Engineer: The target is the Helicobacter UPF0763 protein CQA62_01850: MLDLTQSVASGLLKQIDSKTLSIKFTEGSLSEDKPCFVCDEENHEYVILSAHLLQQILQNMKQAQEERFAMSLEKDIANLMPLDFDDVLSVAKQKLEELNLDIAQVDTQLLAKTIKQEYPNLFFNFDDYLRRHND

The starting nanobody is: EVQLVESGGGLVQPGGSLTLSCAASGFTSSIGNMAWYRQAPGKKRELVAFITYGGYAKYMDSVKGRFTISRDNAKNSVYLQMNSLRAEDTAVYYCAAYDKAIRELSWGQGTLVTVSS

Co-folded model of the target and the binder:
């Protein structure tokens, strides 16, 4: 986990020629686990990351997106009064896999409503049980 | 299979309060979400309140703010706290639980609530 309360490396970035850069460290040095913040002569800021650290950041972002999606979907399914949450969740997962949807782009409210329209018997309804008993 | 038994019904004055209880027994590991329904004389049975295993609750509009559903998963029980009761709340109240083993709603026998002066 990136911890910005710890000291990180910093430096001055200078373009030596069209293919060569130099870094003069003002604090620390390059590290596998910590970013290096550099500033060029035009005051543009850059960050140097190890591949390992970049992979950790990307994995953490993926996990956060998955957590957001799961919480949003749970709320939206529960709002429609499912008979059993896990049954509806299973249908939702199957639908996402079949459609190959990126969860970052999915409207969970629309997904839950679509499932209720396609599978109304998975939800408590005002008339479902009464119609069976009255028929 | 799951069995449900309601209790707590009775006669109460308008504006009064009453707590209904529903205890589940039998194969309770198969219980899904639970609900309270009610049926007034000559009327269709209607959903009053719903609660998930995790405690998320939802209510019909006419009881929102007056009724509170809760559940105790350790006791396999669901409750309906009814406040500010009105004559139109008079009905037989039924506990319902989704039984996952048979994929059907299980129902209790009902408990009568009468709101009258």
């Amino acid at each position: 986990m990136l911890d910005l309360t710890q000291s990180v490396a910093s430096g001055l970035l200078k373009q030596i020629d069209s293919k060569t850069l130099s870094i003069k460290f003002t604090e620390g040095s390059l590290s596998e686990d910590k970013p290096c913040f550099v500033c060029d002569e035009e005051n543009h800021e850059y960050v140097i990351l190890s591949a390992h650290l970049l992979q950790q950041i990307l994995q953490n972002m993926k996990q956060a997106q998955e957590e957001r999606f799961a919480m949003s979907l749970e709320k939206d399914i529960a709002n429609l009064m499912p008979l059993d949450f896990d049954d509806v969740l299973s249908v939702a997962k199957q639908k996402l896999e079949e459609l190959n949807l990126d969860i970052a782009q999915v409207d969970t409210q629309l997904l839950a409503k679509t499932i209720k329209q396609e599978y109304p018997n998975l939800f408590f309804n005002f008339d479902d049980y009464l119609r069976r008993h009255n028929d | 299979e799951v069995q449900l038994v309601e209790s707590g019904g009775g006669l109460v004055q308008p504006g009064g309060s009453l707590t209904l209880s529903c205890a589940a027994s039998g194969f309770t590991s198969s219980i899904g979400n639970m609900a309270w329904y009610r049926q007034a004389p000559g009327k269709k049975r209607e959903l009053v309140a719903f609660i998930t295993y995790g405690g998320y609750a939802k209510y019909m509009d006419s009881v929102k703010g007056r009724f509170t559903i809760s559940r105790d998963n350790a006791k396999n029980s669901v409750y309906l706290q009814m406040n500010s009761l009105r004559a139109e709340d008079t009905a037989v109240y039924y506990c319902a639980a989704y039984d996952k083993a048979i994929r059907e709603l299980s129902w209790g026998q009902g408990t009568l609530v009468t709101v009258s002066s």

How does it sit on the target?

Analyst: Binder Asn33 hydrogen-bonds to the backbone of target Pro82 and Leu83, in a loop. Binder Phe50, Tyr98 and Leu105 surround a hydrophobic patch formed by that loop and target Phe124, while binder Lys100 pairs with target Asp84. Numbering is sequential along each chain, not by an antibody scheme. All structures and outcomes here are computed predictions, untested by experiment.

Engineer: Are the binder edits Phe50 to Val, Lys58 to Ser and Tyr98 to Val likely to reinforce the interaction?

Analyst: No, they likely undermine it severely. In CDR2, Phe50 covers target Met81, Pro82 and Phe124, and Lys58 hydrogen-bonds to target Asn79. Tyr98 in CDR3 lies against target Leu83 and Asp84. Shorter side chains may lack the reach, and the mutant has no reliable placement.

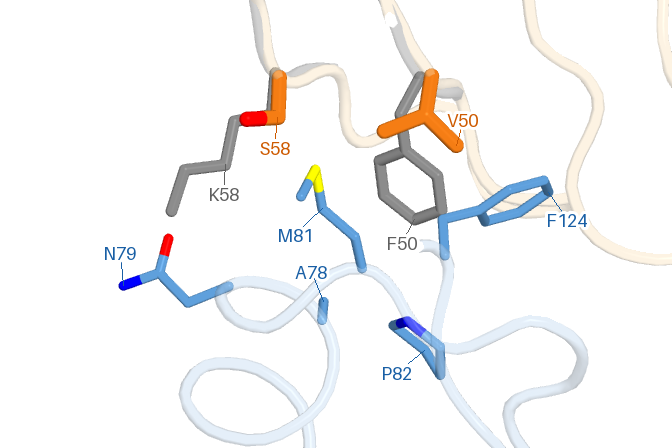
Phe50 to Val and Lys58 to Ser, overlaid on the earlier pose, with old side chains gray, new ones orange, and target residues including Asn79, Met81 and Phe124 blue. Dashes in these pictures mark polar contacts in a single prediction; some don't hold up in repeat predictions, and the text doesn't count them.

Engineer: What happens to binding in the Leu105 to Ser mutant?

Analyst: It likely goes down. This CDR3 leucine touches target Leu83, Phe124 and Tyr129. With small, polar serine the pose is uncertain, suggesting that the starting interface depends on that hydrophobic cover.

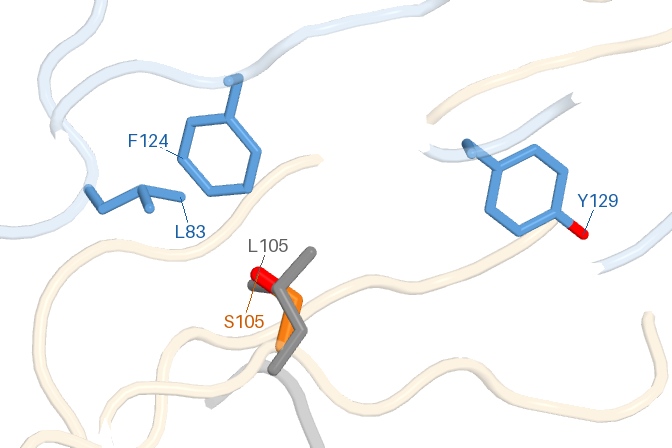
Leu105 to Ser beside target Leu83, Phe124 and Tyr129.

Engineer: Does the mutant with Asn33 to Leu and Lys58 to Thr bind less well than the running best?

Analyst: Yes, it is predicted to. Leucine in CDR1 cannot supply asparagine's side-chain hydrogen bond to target Pro82, and threonine may fall short of target Asn79. The pose is unsettled, and neither edit can be blamed alone.

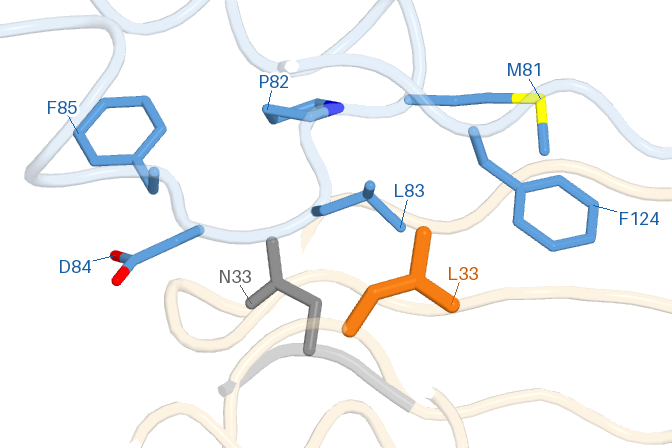
Asn33 to Leu beside target Pro82, Leu83 and Phe124.

Engineer: Comment on whether Gly32 to Val with Tyr56 to Ser favours or disfavours binding.

Analyst: The pair strongly disfavours predicted binding. Gly32 in CDR1 only grazes the target, but Tyr56 in CDR2 rests on target Ala78 and Asn79, hydrogen-bonding to the latter. Losing the ring may loosen that hold, though no dependable pose shows it.

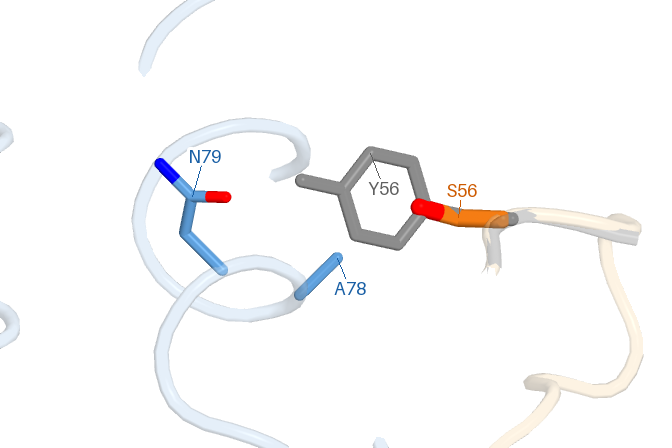
Tyr56 to Ser, overlaid on the earlier pose, near target Ala78 and Asn79.

Engineer: Are Met34 to Val, Thr52 to Leu and Lys58 to Asp likely to reinforce the interaction?

Analyst: No, they likely undermine it. Met34 in CDR1 and Thr52 in CDR2 merely brush target Phe124 and Ala78, respectively. The new contacts are unclear, but aspartate cannot donate lysine's hydrogen bond to the target Asn79 backbone, which may contribute.

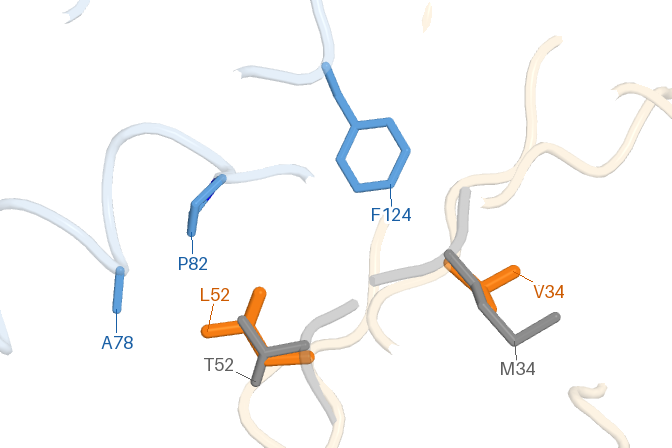
Thr52 to Leu and Met34 to Val near target Ala78, Pro82 and Phe124.

Engineer: What happens to binding with Thr52 to Ile, Tyr56 to Ala and Tyr98 to Phe?

Analyst: It likely falls sharply, with no clear pose. Phenylalanine preserves the ring that meets target Leu83, whereas alanine removes the one against target Ala78 and Asn79. That makes binder position 56 a plausible but unproven cause.

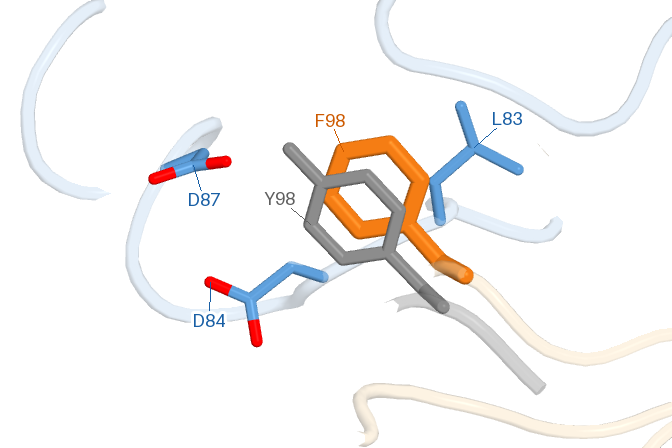
Tyr98 to Phe near target Leu83, Asp84 and Asp87.

Engineer: Does the mutant with Asn33 to His, Tyr98 to Val and Arg103 to Lys bind less well than the running best?

Analyst: Yes, far less well in the prediction. Arg103 in CDR3 has no lasting contact, while the other two residues meet target Leu83. Disruption there seems likelier, though the mutant cannot be placed reliably.

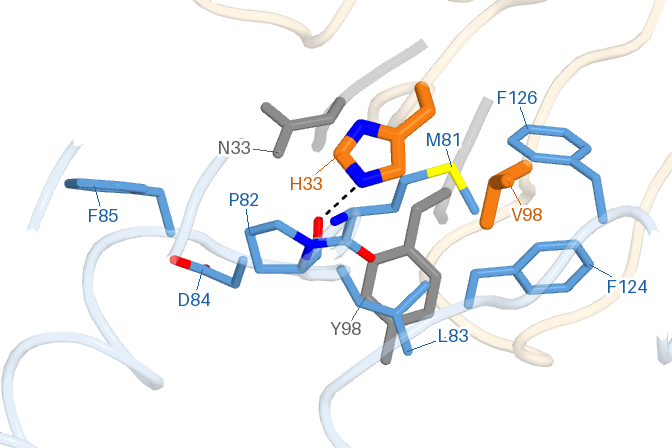
Asn33 to His and Tyr98 to Val around target Pro82, Leu83 and Asp84.

Engineer: Comment on whether Asn33 to Asp, Phe50 to Tyr and Leu105 to Trp favour binding.

Analyst: They are expected to disfavour it heavily, and no firm pose emerges. They add a charge, a hydroxyl and bulk around target Pro82, Leu83 and Phe124, any of which could disturb hydrophobic packing.

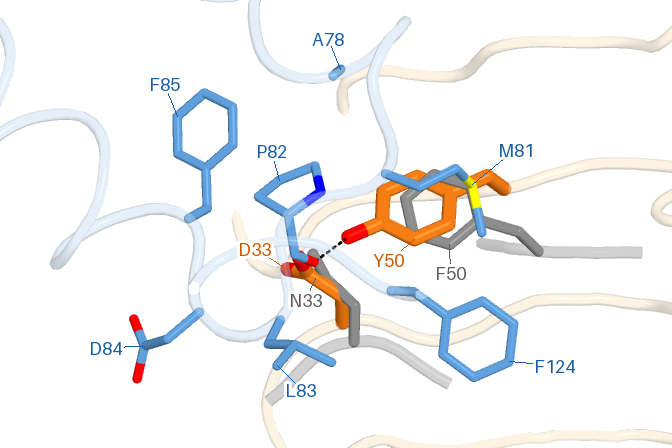
Phe50 to Tyr and Asn33 to Asp around target Met81, Pro82, Leu83 and Phe124.

Engineer: Is the interaction likely to be reinforced by Phe50 to Met with Leu105 to Lys?

Analyst: No, it is likely much weakened. Both original residues touch target Phe124. The new arrangement is uncertain, but losing a rigid ring and bringing charge to a nonpolar patch could both be costly.

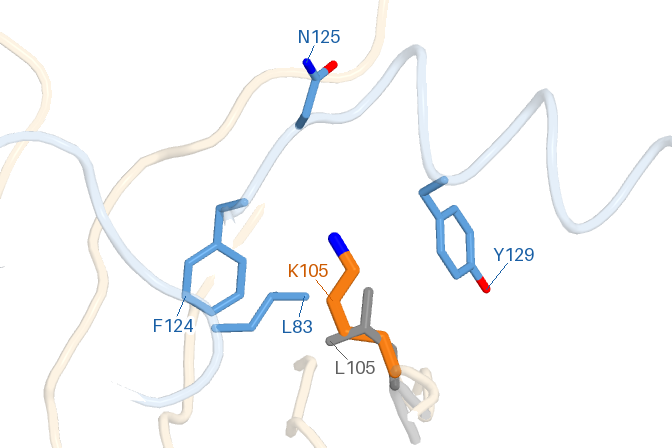
Leu105 to Lys near target Leu83, Phe124 and Tyr129.

Engineer: What happens to binding with Gly32 to Pro and Gly54 to Arg?

Analyst: It likely stays about level, so the start remains the running best. Pro32 makes no steady contact. Arg54 in CDR2 forms a salt bridge with target Glu74 where glycine offered nothing, and binder Lys100 gains one with target Asp87. Binder Asn33 loses its packing against target Leu83, perhaps offsetting the gains.

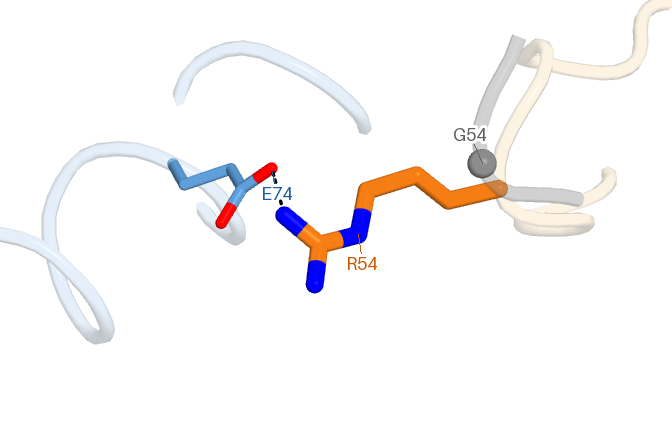
Gly54 to Arg beside target Glu74.

Engineer: Does the mutant with Asn33 to Leu, Gly54 to Arg and Tyr56 to His bind less well than the running best?

Analyst: No, it is predicted to bind better, and all three edits carry forward. Leu33 gives up the hydrogen bond to target Pro82, keeps its backbone bond and packing with target Leu83, and reaches target Phe124. Arg54 pairs with target Glu74 and Asp86 and leans on target Phe85. His56 stays on target Ala78 while exchanging target Asn79 for Phe85.

The pose shifts: binder Ala35 and Phe50 leave target Phe124, binder Thr52 takes over target Pro82, and binder Tyr37 meets target Phe126. Leu33 and Arg54 each appeared earlier without a gain, so the combination may matter.

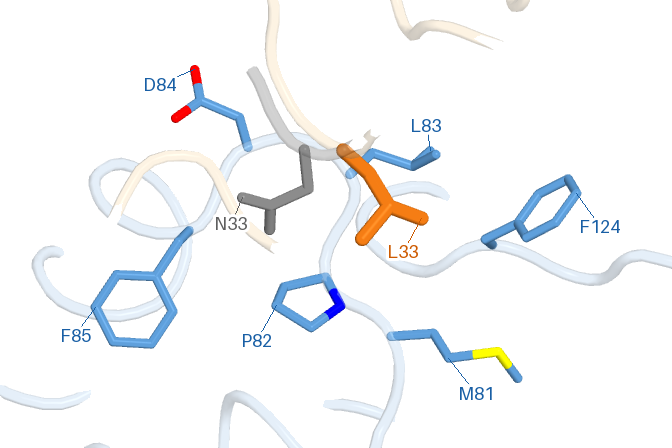
Asn33 to Leu among target Pro82, Leu83, Phe85 and Phe124.

Engineer: Comment on whether Gly32 to Phe, Arg54 to Tyr and Lys58 to Thr favour binding.

Analyst: They greatly disfavour modelled binding. Tyrosine cannot keep arginine's salt bridges, threonine may lose lysine's contact with target Asn79, and phenylalanine may crowd target Leu83. Without a trustworthy pose, these remain possibilities.

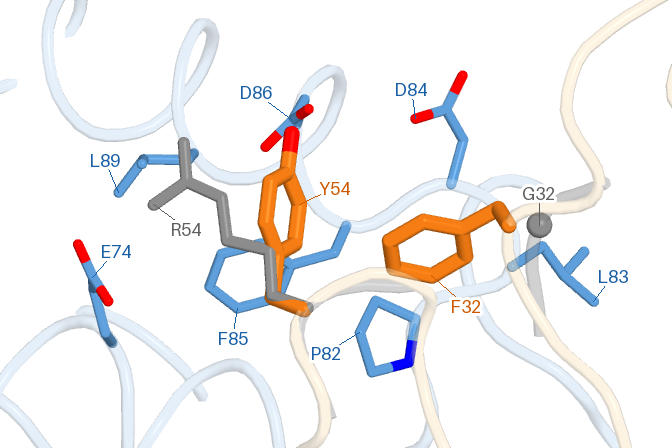
Arg54 to Tyr and Gly32 to Phe, overlaid on the earlier pose, near target Glu74, Leu83 and Asp86.

Engineer: Are Leu33 to Tyr and Tyr98 to Leu likely to reinforce the interaction?

Analyst: No, they likely undermine it badly, leaving the placement unresolved. Both positions contact target Leu83, and swapping their side chains preserves composition, which suggests that local shape matters.

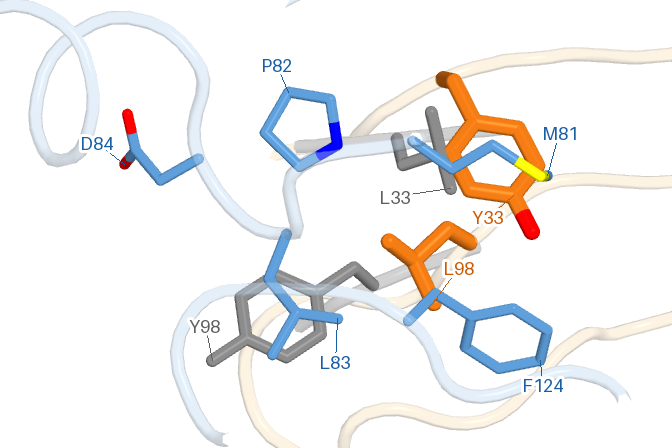
Leu33 to Tyr and Tyr98 to Leu around target Leu83, Asp84 and Phe124.

Engineer: What happens to binding in the Arg54 to Leu mutant?

Analyst: It likely drops steeply, and the pose becomes doubtful. Leucine might still cover target Phe85 but cannot pair with target Glu74 and Asp86. This single edit suggests that the running best relies on arginine's charge and reach.

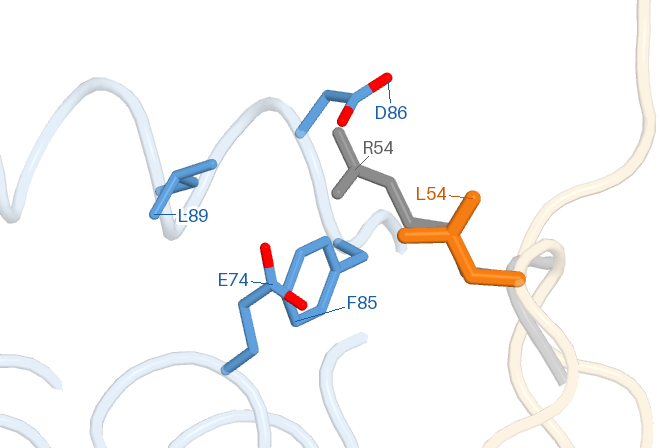
Arg54 to Leu near target Glu74, Phe85 and Asp86.

Engineer: Does the His56 to Ile mutant bind less well than the running best?

Analyst: Yes, predicted binding is far weaker, with no settled pose. Histidine lies against target Ala78 and Phe85. A flat ring probably fits better than a branched chain, consistent with the losses in mutants carrying serine or alanine here.

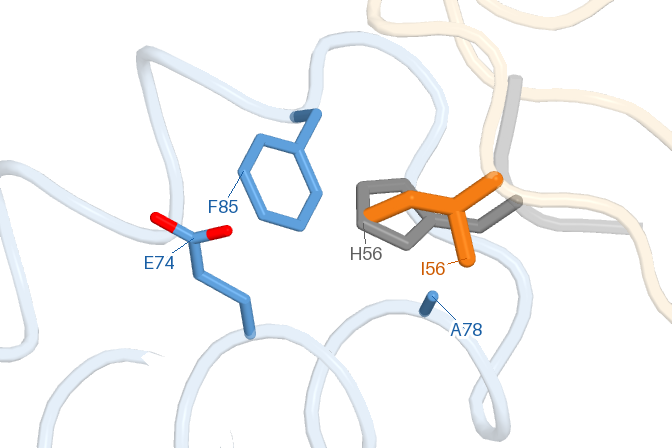
His56 to Ile near target Glu74, Ala78 and Phe85.

Engineer: Comment on whether Phe50 to Ile, Lys58 to Tyr and Tyr98 to Leu favour binding.

Analyst: They are predicted to disfavour it strongly. Phe50 now covers target Ala78, Asn79 and Met81, Lys58 touches target Asn79, and Tyr98 meets target Leu83. Removing the rings at 50 and 98 may spoil the fit, but the replacement contacts are unknown.

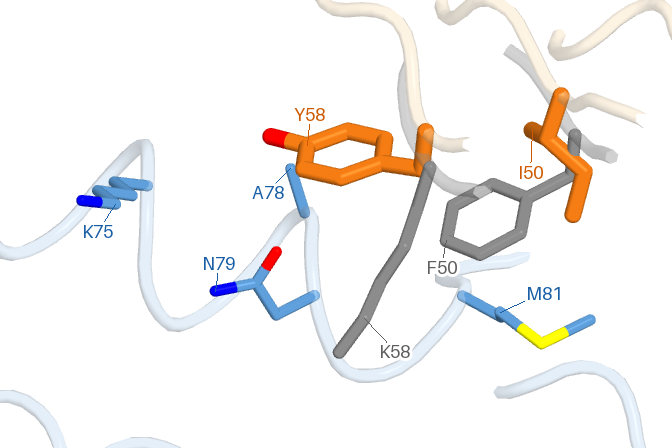
Lys58 to Tyr and Phe50 to Ile near target Ala78, Asn79 and Met81.

Engineer: Is the interaction likely to be reinforced by Ala35 to Ile?

Analyst: Yes, likely reinforced, and this becomes the running best. Ala35 in CDR1 has no stable contact in the shifted pose. The larger isoleucine reaches target Phe124, apparently filling a hydrophobic gap, and binder Leu33 gains contact with target Pro82.

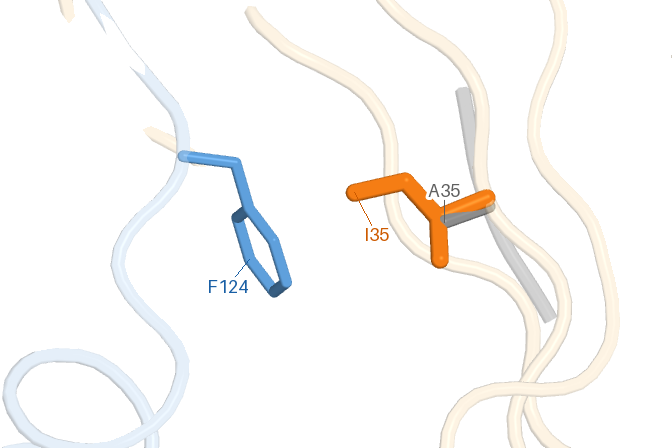
Ala35 to Ile beside target Phe124.

Engineer: What happens to binding with Tyr53 to Lys and Leu105 to Ser?

Analyst: It likely goes up, and both edits are kept. Tyr53 in CDR2 has no persistent contact, whereas lysine forms salt bridges with target Asp84 and Asp86. Position 105 exchanges target Leu83 and Phe124 for Tyr129, and binder Lys100 pairs with target Asp87. Binder Leu33, Phe50 and Lys58 lose packing against target Pro82, Ala78 and Asn79, respectively.

Serine alone hurt the starting design. Binder Leu33 and Ile35 may now cover the hydrophobic patch instead, or the lysine may outweigh a continuing cost.

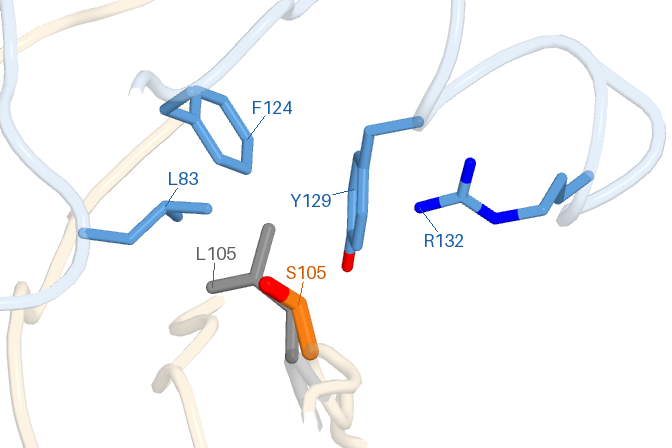
Leu105 to Ser near target Leu83, Phe124, Tyr129 and Arg132.

Engineer: Which design is best overall?

Analyst: That last mutant, predicted to bind far better than the start. It carries Asn33 to Leu, Ala35 to Ile, Tyr53 to Lys, Gly54 to Arg, Tyr56 to His and Leu105 to Ser: EVQLVESGGGLVQPGGSLTLSCAASGFTSSIGLMIWYRQAPGKKRELVAFITKRGHAKYMDSVKGRFTISRDNAKNSVYLQMNSLRAEDTAVYYCAAYDKAIRESSWGQGTLVTVSS

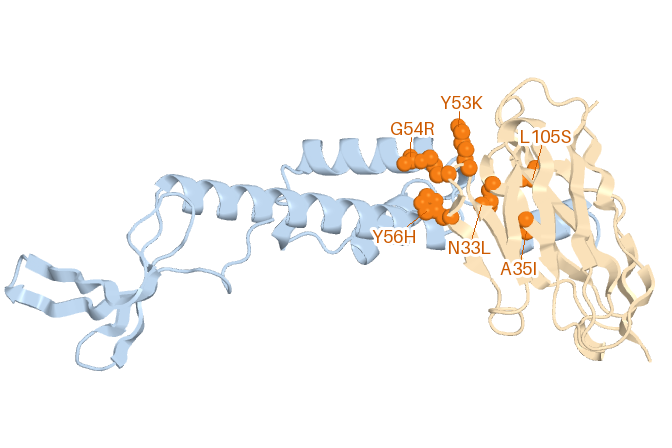
The final complex, with the target pale blue, the binder pale orange and side chains that differ from the start as orange spheres.

Engineer: What does this target want from a binder?

Analyst: The predictions favour hydrophobic packing beside positive charge. Aliphatic binder Leu33 and Ile35 cover the patch of target Met81, Leu83 and Phe124, with a backbone hydrogen bond from position 33. Binder Lys53, Arg54 and Lys100 complement the acidic target Glu74, Asp84, Asp86 and Asp87. Binder rings at 50, 56 and 98 rest on target Met81, Phe85 and Leu83, respectively, while the unedited framework Tyr37 and Trp107 meet target Tyr129.

The clearest things to avoid are leucine in place of Arg54 and isoleucine in place of His56. Replacing binder Phe50, Lys58 or Tyr98 also looks unfavourable, though that evidence comes only from combined edits. A small polar residue at binder position 105 appears acceptable only with added support elsewhere in the interface.